The target is a hemerythrin-like domain-containing protein from a Gammaproteobacteria bacterium. The site is a mostly helical surface that includes the end of the chain shown and mixes aliphatic side chains with polar and charged ones.

Target sequence: MKRSPELIPLSKEHHESLVLAKKCQRIAAAGKHGDIELLCQQIVRTFSGKWEQHFRSEETGIFLLAEAHGGEMAILCGQLREEHDRLREIHRAMKGGDCSGLNAFGELLQTHTRKEERELFPLLEASFSDEQLLLATAKHKKQKGDATNVIKLSLTSCLL

The starting design is a 76-residue minibinder with two helices joined by a loop: SEEEELEKEEEKIRKSPRLLGLTYLVFEQFAKDGDLSEEEVKELRKEFEEVRKKIEKHRKKFKKRLKKYKKRKKKQ

A model of the two together, with the target as the first chain:
Amino acid sequence: MKRSPELIPLSKEHHESLVLAKKCQRIAAAGKHGDIELLCQQIVRTFSGKWEQHFRSEETGIFLLAEAHGGEMAILCGQLREEHDRLREIHRAMKGGDCSGLNAFGELLQTHTRKEERELFPLLEASFSDEQLLLATAKHKKQKGDATNVIKLSLTSCLL
Amino acid sequence: SEEEELEKEEEKIRKSPRLLGLTYLVFEQFAKDGDLSEEEVKELRKEFEEVRKKIEKHRKKFKKRLKKYKKRKKKQ
């Protein structure tokens, strides 16, 4: 089944998440302190510019869709938000020099990413129109003029 | 069947306020982040109110239709 075009940019970043997650688990399992520290420093350097931006775009977009929908989707969304916070906590420990959570980071990132791709995204695609998905991902793609048009299109959809 | 038609219409009545609420949350986030001018915010707030009123009117019309259907079913 083909991913909705509006979700593809997030899915591409999820592929990168899975690559990182597997690397975290592999390096932690090997147990070489130098390798663990190097990967930990890489995560610290990139987290704010990449993963925090990814998390915030979901929290101000598709997670709002899921919560407004209610039911199973809203429950799933609550779990995903908690996982974002746990990933932030491990990152904060890494930033403070504590790399002992590298395996936990990798495991959580992997299960979190799979949950979004395998559980949340199919529910979003089944429950919302392309226009609604465009609305929820507009911040991620951000162009100033598009905000008004996206909102107006969604308002029209409310009447259909 | 008429029951299936009413169930589909009830689903639409239930979904419209949810989508409006979602649209409003995203609108507020755009406004908070400075992605909309003050004039755009003012115009969009007016459009939200107009859509909200239309949804409420449609909901009231559906409730009358459902009440009428239940009366017919009761007499059969």
């Amino acid at each position: 089944m083909k991913r909705s075009p509006e979700l593809i940019p997030l899915s591409k970043e999820h592929h990168e998440s899975l690559v990182l997650a597997k690397k975290c688990q592999r390096i932690a399992a090997a147990g070489k302190h130098g390798d663990i520290e190097l990967l930990c420093q890489q995560i610290v350097r990139t987290f704010s510019g990449k993963w925090e931006q990814h998390f915030r775009s979901e929290e101000t977009g598709i997670f709002l869709l899921a919560e407004a929908h209610g039911g199973e989707m809203a429950i799933l969304c609550g779990q995903l938000r908690e996982e974002h916070d746990r990933l932030r906590e491990i990152h904060r420990a890494m930033k403070g020099g504590d790399c002992s959570g590298l395996n936990a980071f990798g495991e959580l990132l992997q299960t979190h990413t799979r949950k979004e791709e395998r559980e949340l995204f199919p529910l979003l695609e089944a429950s919302f129109s392309d226009e609604q998905l465009l609305l929820a991902t507009a911040k991620h793609k951000k162009q100033k003029g598009d905000a008004t048009n996206v909102i107006k299109l969604s308002l029209t959809s409310c009447l259909l | 069947s008429e029951e299936e038609e009413l169930e589909k219409e009830e689903e639409k009545i239930r979904k419209s306020p949810r989508l409006l609420g979602l649209t409003y949350l995203v609108f507020e986030q755009f406004a908070k982040d400075g992605d909309l001018s003050e004039e755009e915010v003012k115009e969009l707030r007016k459009e939200f109110e107009e859509v909200r009123k239309k949804i409420e009117k449609h909901r009231k019309k559906f409730k009358k239709r459902l009440k009428k259907y239940k009366k017919r079913k009761k007499k059969q």

All structures and binding effects here are computed, and none has been tested experimentally. Each candidate makes changes to the binder's parent sequence, meaning the best design so far.

The first candidate combines p.Lys12Ala and p.Phe27Leu, and predicted binding is essentially unchanged. Binder position 12 only grazes target Leu160 either way. The smaller Leu27 gives up most of phenylalanine's packing against target Ile151, suggesting that this contact is dispensable. The parent sequence stays.

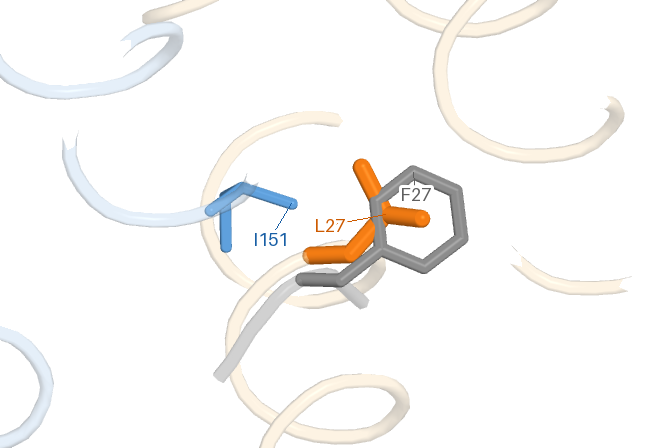
The p.Phe27Leu change beside target Ile151, with the old side chain gray, the new one orange and target residues blue. In every panel, a dashed line is a polar contact in that particular model; the text goes by what most predictions agree on, which may be fewer bonds.

Pairing p.Phe27Met with p.Glu47Asp leaves the modelled interaction about as strong. Methionine preserves the contact with target Ile151, while the shorter aspartate loses the salt bridge to target Lys152, apparently at little cost. Neither change is kept.

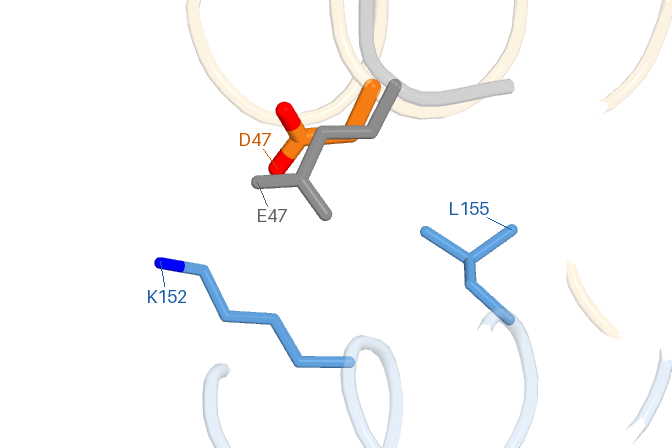
The p.Glu47Asp change with target Lys152 and Leu155.

Together, p.Leu20Lys, p.Glu40Arg, p.Glu47Arg and p.Phe48Trp are predicted to weaken binding greatly and are discarded. No reliable pose emerges, so explanations are tentative. Lysine puts a charge where leucine lay against target Cys158, Arg47 may repel target Lys152, and tryptophan may crowd target Ile151 and Leu155.

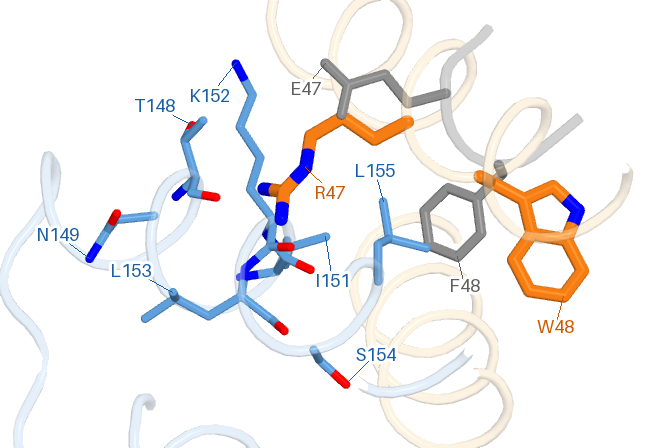
The p.Phe48Trp and p.Glu47Arg changes, overlaid on the parent pose, with target Ile151, Lys152 and Leu155.

With p.Leu22Met, p.Tyr24Pro, p.Glu50Gln and p.Lys54Asn, predicted binding is sharply reduced, and the parent sequence stands. The binder cannot be placed with confidence. Its Leu22 had touched target Leu64 and Leu65, and its Lys54 target Leu159. Although Tyr24 had no stable target contact, proline there is a plausible culprit because it interrupts a helix's backbone hydrogen bonds.

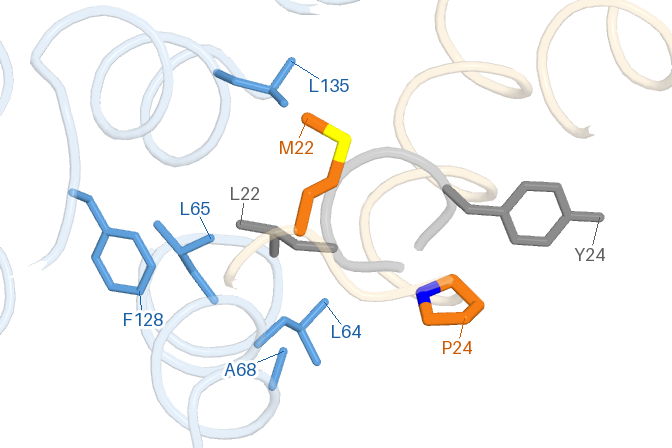
The p.Leu22Met and p.Tyr24Pro changes with target Leu64, Leu65 and Phe128.

Next, p.Arg18Phe and p.Glu40Arg make little difference to predicted binding. Binder Phe18 settles against target Ala68 and Phe128, and Arg40 trades a hydrogen bond to target Thr148 for a salt bridge to target Asp146. Binder Leu22 meanwhile loses target Leu64. New contacts need not add up to a gain, and these changes are dropped.

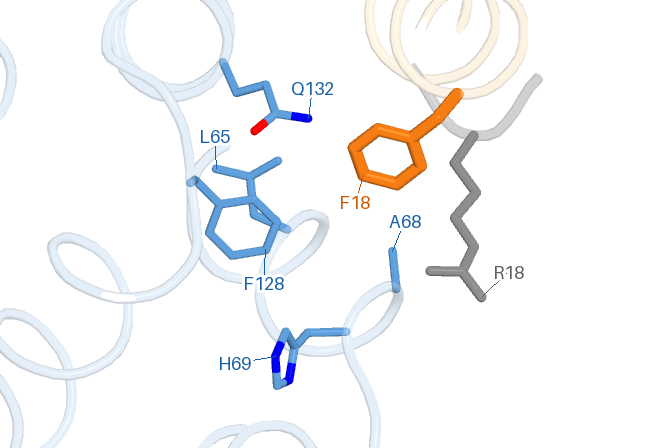
The p.Arg18Phe change with target Ala68, His69 and Phe128.

The combination of p.Arg18Ser and p.Phe30Gln is expected to be roughly neutral. Glutamine gives up the ring's packing against target Ala138, Lys139, Ala147 and Ile151, while binder Leu22 gains target Phe128 and Gln132, perhaps compensating. The parent sequence remains, but its large ring at position 30 looks replaceable.

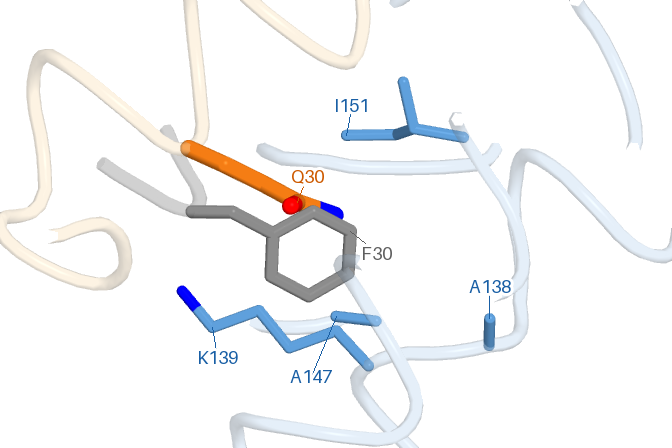
The p.Phe30Gln change with target Ala138, Lys139, Ala147 and Ile151.

When p.Phe30Gln comes with p.Leu20Ile, p.Glu47Lys and p.Lys54Tyr, the modelled interaction gets much weaker, and the set is rejected. There is no dependable pose. Since glutamine was tolerated before, suspicion falls on its companions: Lys47 puts like charge near target Lys152, while Ile20 and Tyr54 reshape side chains that met target Cys158 and Leu159.

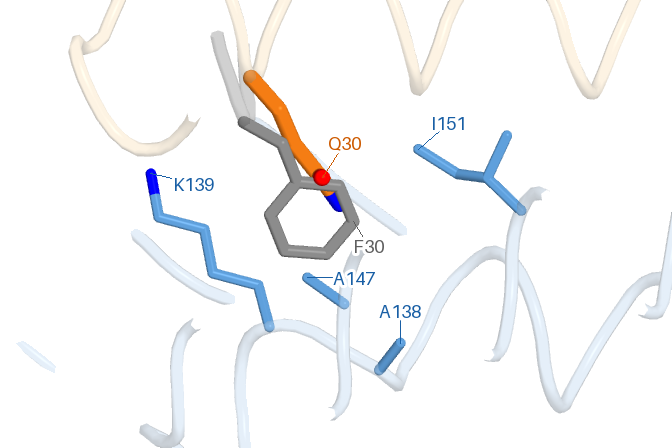
Target Ala138, Lys139, Ala147 and Ile151 around p.Phe30Gln.

A candidate carrying p.Glu10Gly and p.Leu25Ile is predicted to strengthen binding and becomes the parent sequence. Binder position 10 has no lasting target contact, and position 25 touches target Leu64 before and after, so the local contacts explain little. The benefit may lie nearby, where binder Gln29 gains target Leu64, Leu22 shifts to target Phe128, and Asp33 adds a salt bridge to target Arg56.

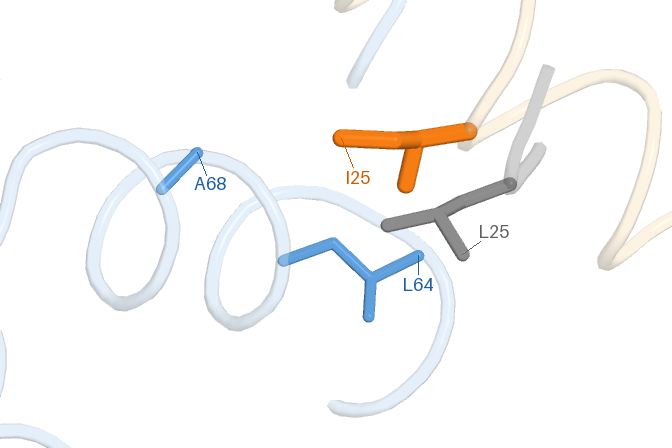
The p.Leu25Ile change with target Leu64 and Ala68.

Introducing p.Leu19Met and p.Phe30Ile is expected to hurt considerably, so neither is retained. Binder residue 19 leaves target Ser157 and Cys158 for Gln132, and Ile30 keeps target Ala147 but loses Lys139 and Ile151. The first helix may thus be loosened at both ends of its binding face.

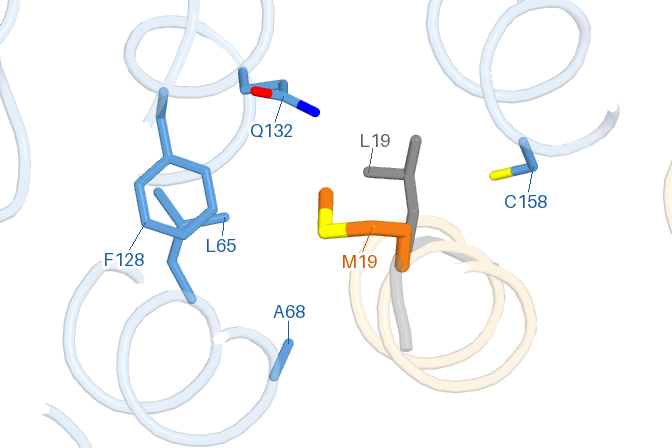
The p.Leu19Met change with target Gln132 and Cys158, the old binder overlaid on the new pose.

The changes p.Leu22Phe, p.Phe30Ile, p.Leu36Tyr and p.Ile55Ala greatly reduce predicted binding and are set aside. Without a trustworthy pose, crowding is only a guess. Aromatic rings replace binder Leu22, which fitted against target Leu65, Phe128 and Gln132, and the loop's Leu36, which lay on target Ala147 and Thr148.

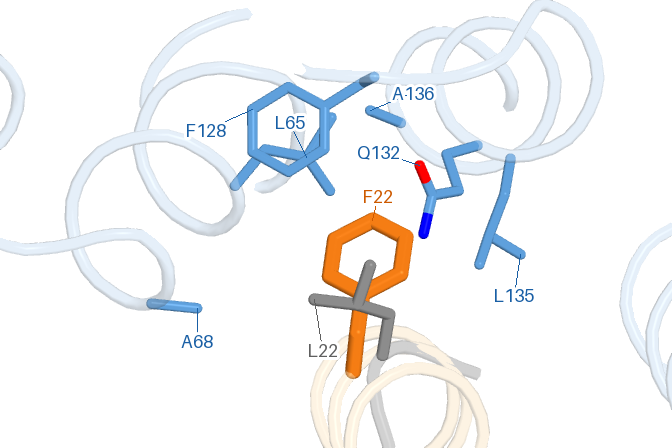
The p.Leu22Phe change, overlaid on the parent pose, with target Leu65, Phe128 and Gln132.

Combining p.Phe30Ile with p.Asp33Thr makes the modelled interaction far weaker, leaving the pose uncertain and the parent sequence in place. Threonine cannot reproduce aspartate's salt bridges to target Arg56 and Lys139. Isoleucine, branched close to the backbone, may also suit position 30 poorly, though it has not been tried alone.

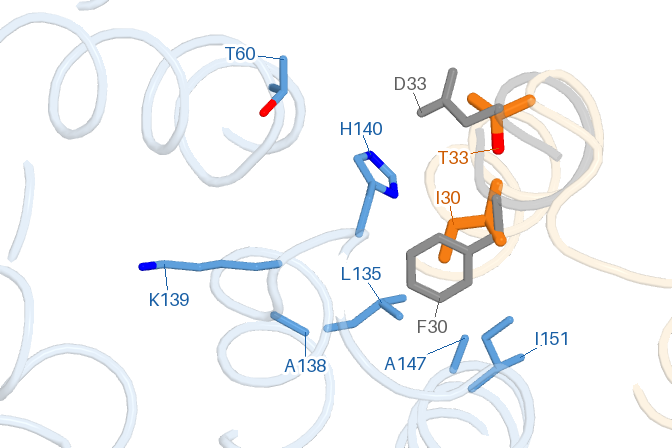
The p.Phe30Ile and p.Asp33Thr changes with target Lys139, Ala147 and Ile151.

For p.Leu19Ser with p.Gln29Asp, predicted binding is reduced, and both are dropped. Serine still reaches target Cys158 but not Ser157, and binder Leu20 loses that cysteine. Binder Asp29 gains a salt bridge to target Lys139 while giving up target Leu64. The added charge pair apparently cannot repay the lost nonpolar packing.

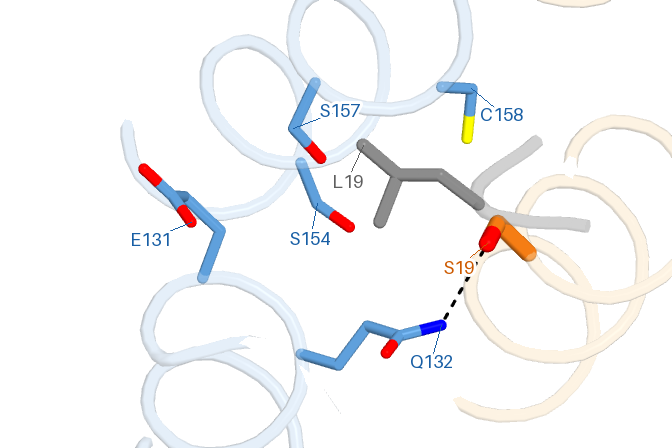
The p.Leu19Ser change with target Gln132, Ser157 and Cys158.

The set p.Leu22Lys, p.Thr23Leu, p.Ile25Lys and p.Leu44Tyr is predicted to weaken binding severely and is not adopted. No convincing pose is found. The lysines would bring charge to the hydrophobic patch around target Leu64 and Leu65, Leu23 lacks the hydroxyl that bonded to target Ser154, and tyrosine adds bulk beside target Ile151.

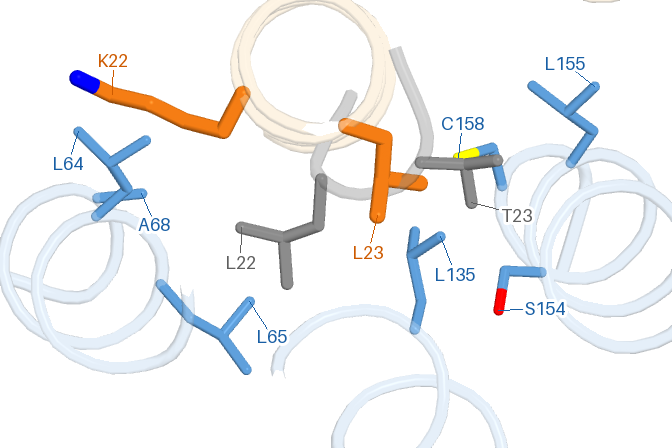
The p.Thr23Leu and p.Leu22Lys changes with target Leu65, Ser154 and Leu155.

With p.Leu22Met and p.Lys61Arg, the modelled interaction gets stronger, and both enter the parent sequence. Flexible, nonpolar Met22 keeps target Phe128 and reaches Ala68 and His69, while binder Thr23 gains a hydrogen bond to target Gln132. Position 61 makes no consistent contact, so methionine is the likelier contributor. Its earlier appearance alongside proline probably fared poorly because of the accompanying changes.

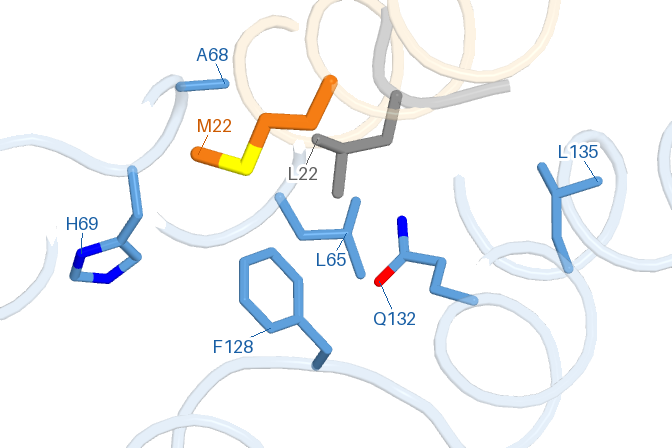
The p.Leu22Met change with target Ala68, His69 and Phe128.

On its own, p.Phe30Ser improves predicted binding and is carried forward. The ring had rested against target Leu135, Ala138, Lys139 and Ala147, whereas serine only brushes the surface. Elsewhere, binder Leu19 recovers target Ser157 and Cys158, lost in the previous step, and Met22 moves from target Ala68 and His69 to Leu65. Removing bulk may let the whole helix seat better.

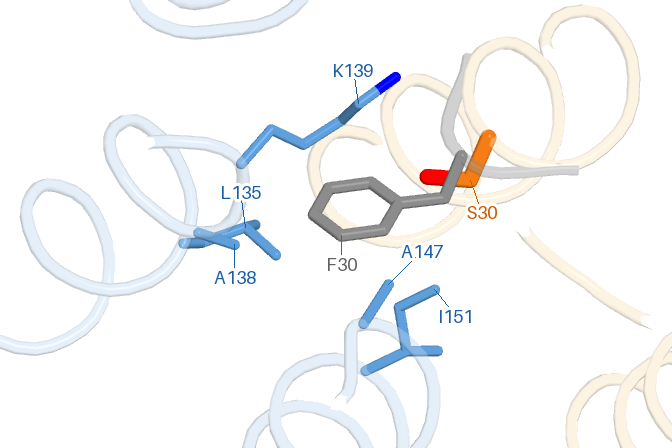
The p.Phe30Ser change with target Leu135, Lys139 and Ala147.

Applying p.Leu19Asn, p.Leu20Ile, p.Leu36Gly and p.Glu47Trp is expected to hurt badly, so the parent sequence is retained. The pose is unresolved, and several causes are possible. Both binder leucines at target Cys158 are replaced, the loop loses its side chain at target Thr148, and tryptophan cannot form a salt bridge with target Lys152.

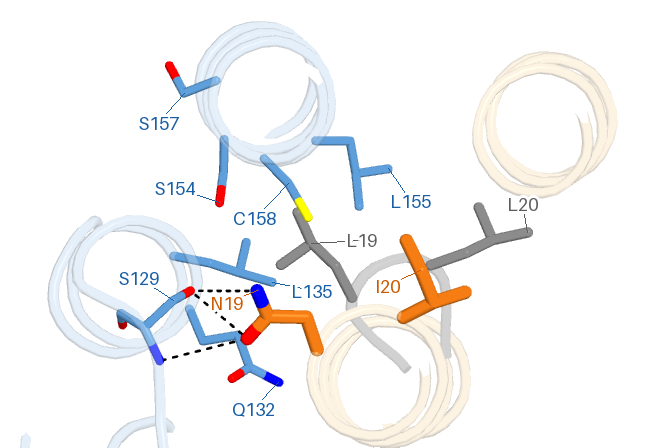
The p.Leu19Asn and p.Leu20Ile changes with target Ser157 and Cys158.

After p.Val26Ala and p.Asp35Tyr, predicted binding falls steeply, and neither is kept. Valine had touched target Leu65 and Leu135, but alanine meets target Thr60 instead. Tyrosine removes the loop's salt bridge to target Lys139. Binder Leu19 and Met22 shift toward target Glu67, suggesting that the helix slips without these anchors.

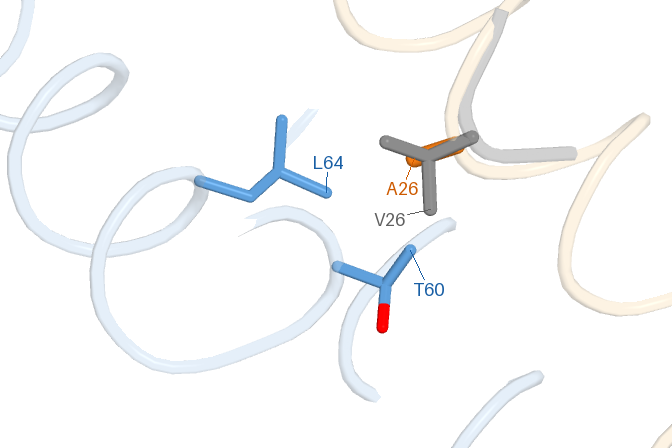
The p.Val26Ala change with target Thr60 and Leu64, the old binder overlaid on the new pose.

A candidate with p.Glu11Arg, p.Ser16Ala, p.Phe48Ile and p.Lys75Ala is predicted to strengthen binding, and all four are kept. Binder Ala16 replaces a hydrogen bond to the backbone of target Cys158 with packing against that residue. Binder Ile48 holds target Leu155 but releases Ile151, while positions 11 and 75 have no stable target contact. Compact nonpolar groups may fit this stretch better, though no single change can be credited.

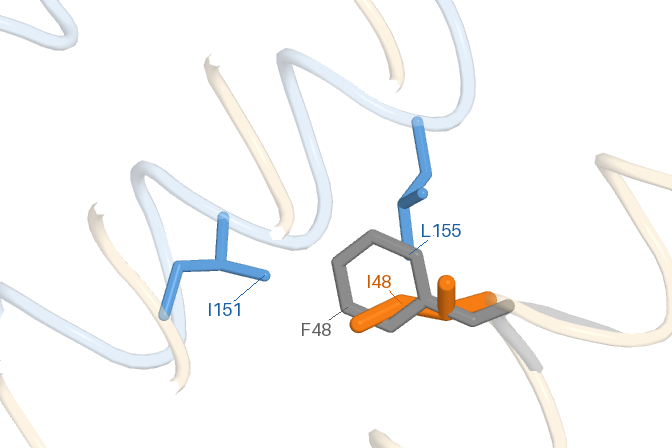
The p.Phe48Ile change with target Ile151 and Leu155.

This last candidate is the best overall, with a confidently modelled interface and predicted binding far better than at the start. It carries p.Glu10Gly, p.Glu11Arg, p.Ser16Ala, p.Leu22Met, p.Leu25Ile, p.Phe30Ser, p.Phe48Ile, p.Lys61Arg and p.Lys75Ala.

Final sequence: SEEEELEKEGRKIRKAPRLLGMTYIVFEQSAKDGDLSEEEVKELRKEIEEVRKKIEKHRKRFKKRLKKYKKRKKAQ

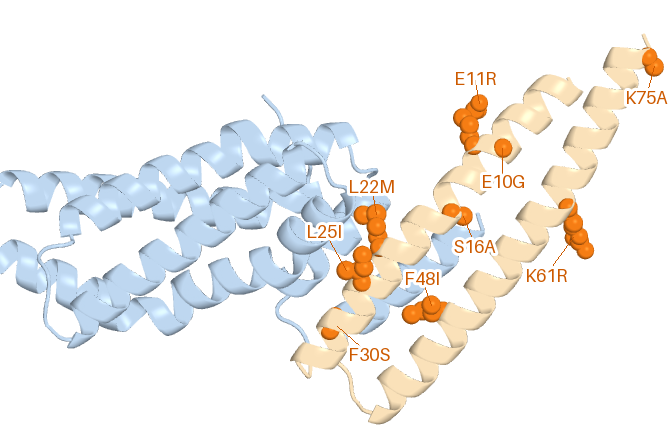
The final complex, with the target pale blue, the binder pale orange and side chains that differ from the start as orange spheres.

Against this target, the predictions favor a first helix with a nonpolar face of modest bulk. Binder Ala16, Leu19 and Leu20 gather around target Cys158, while Met22, Ile25 and Val26 cover the patch formed by target Leu64, Leu65, Phe128 and Leu135. Binder Thr23 offers a hydroxyl to target Ser154, Gln29 lies against target Thr60 and Leu64, and position 30 does best with a small serine. On the binder's second helix, aliphatic Leu44, Ile48 and Val51 follow target Ile151, Leu155 and Leu159.

Around that core, the predictions favor keeping binder Asp33 and Asp35 acidic, facing the positive charges of target Arg56 and Lys139. Binder positions 18, 27 and 40 appear more forgiving. Because most changes came in groups, the warnings are inferences: avoid proline within the first helix, charge on its hydrophobic face, positive residues opposite target Lys152, isoleucine at position 30, and replacing Leu19 or shrinking Val26.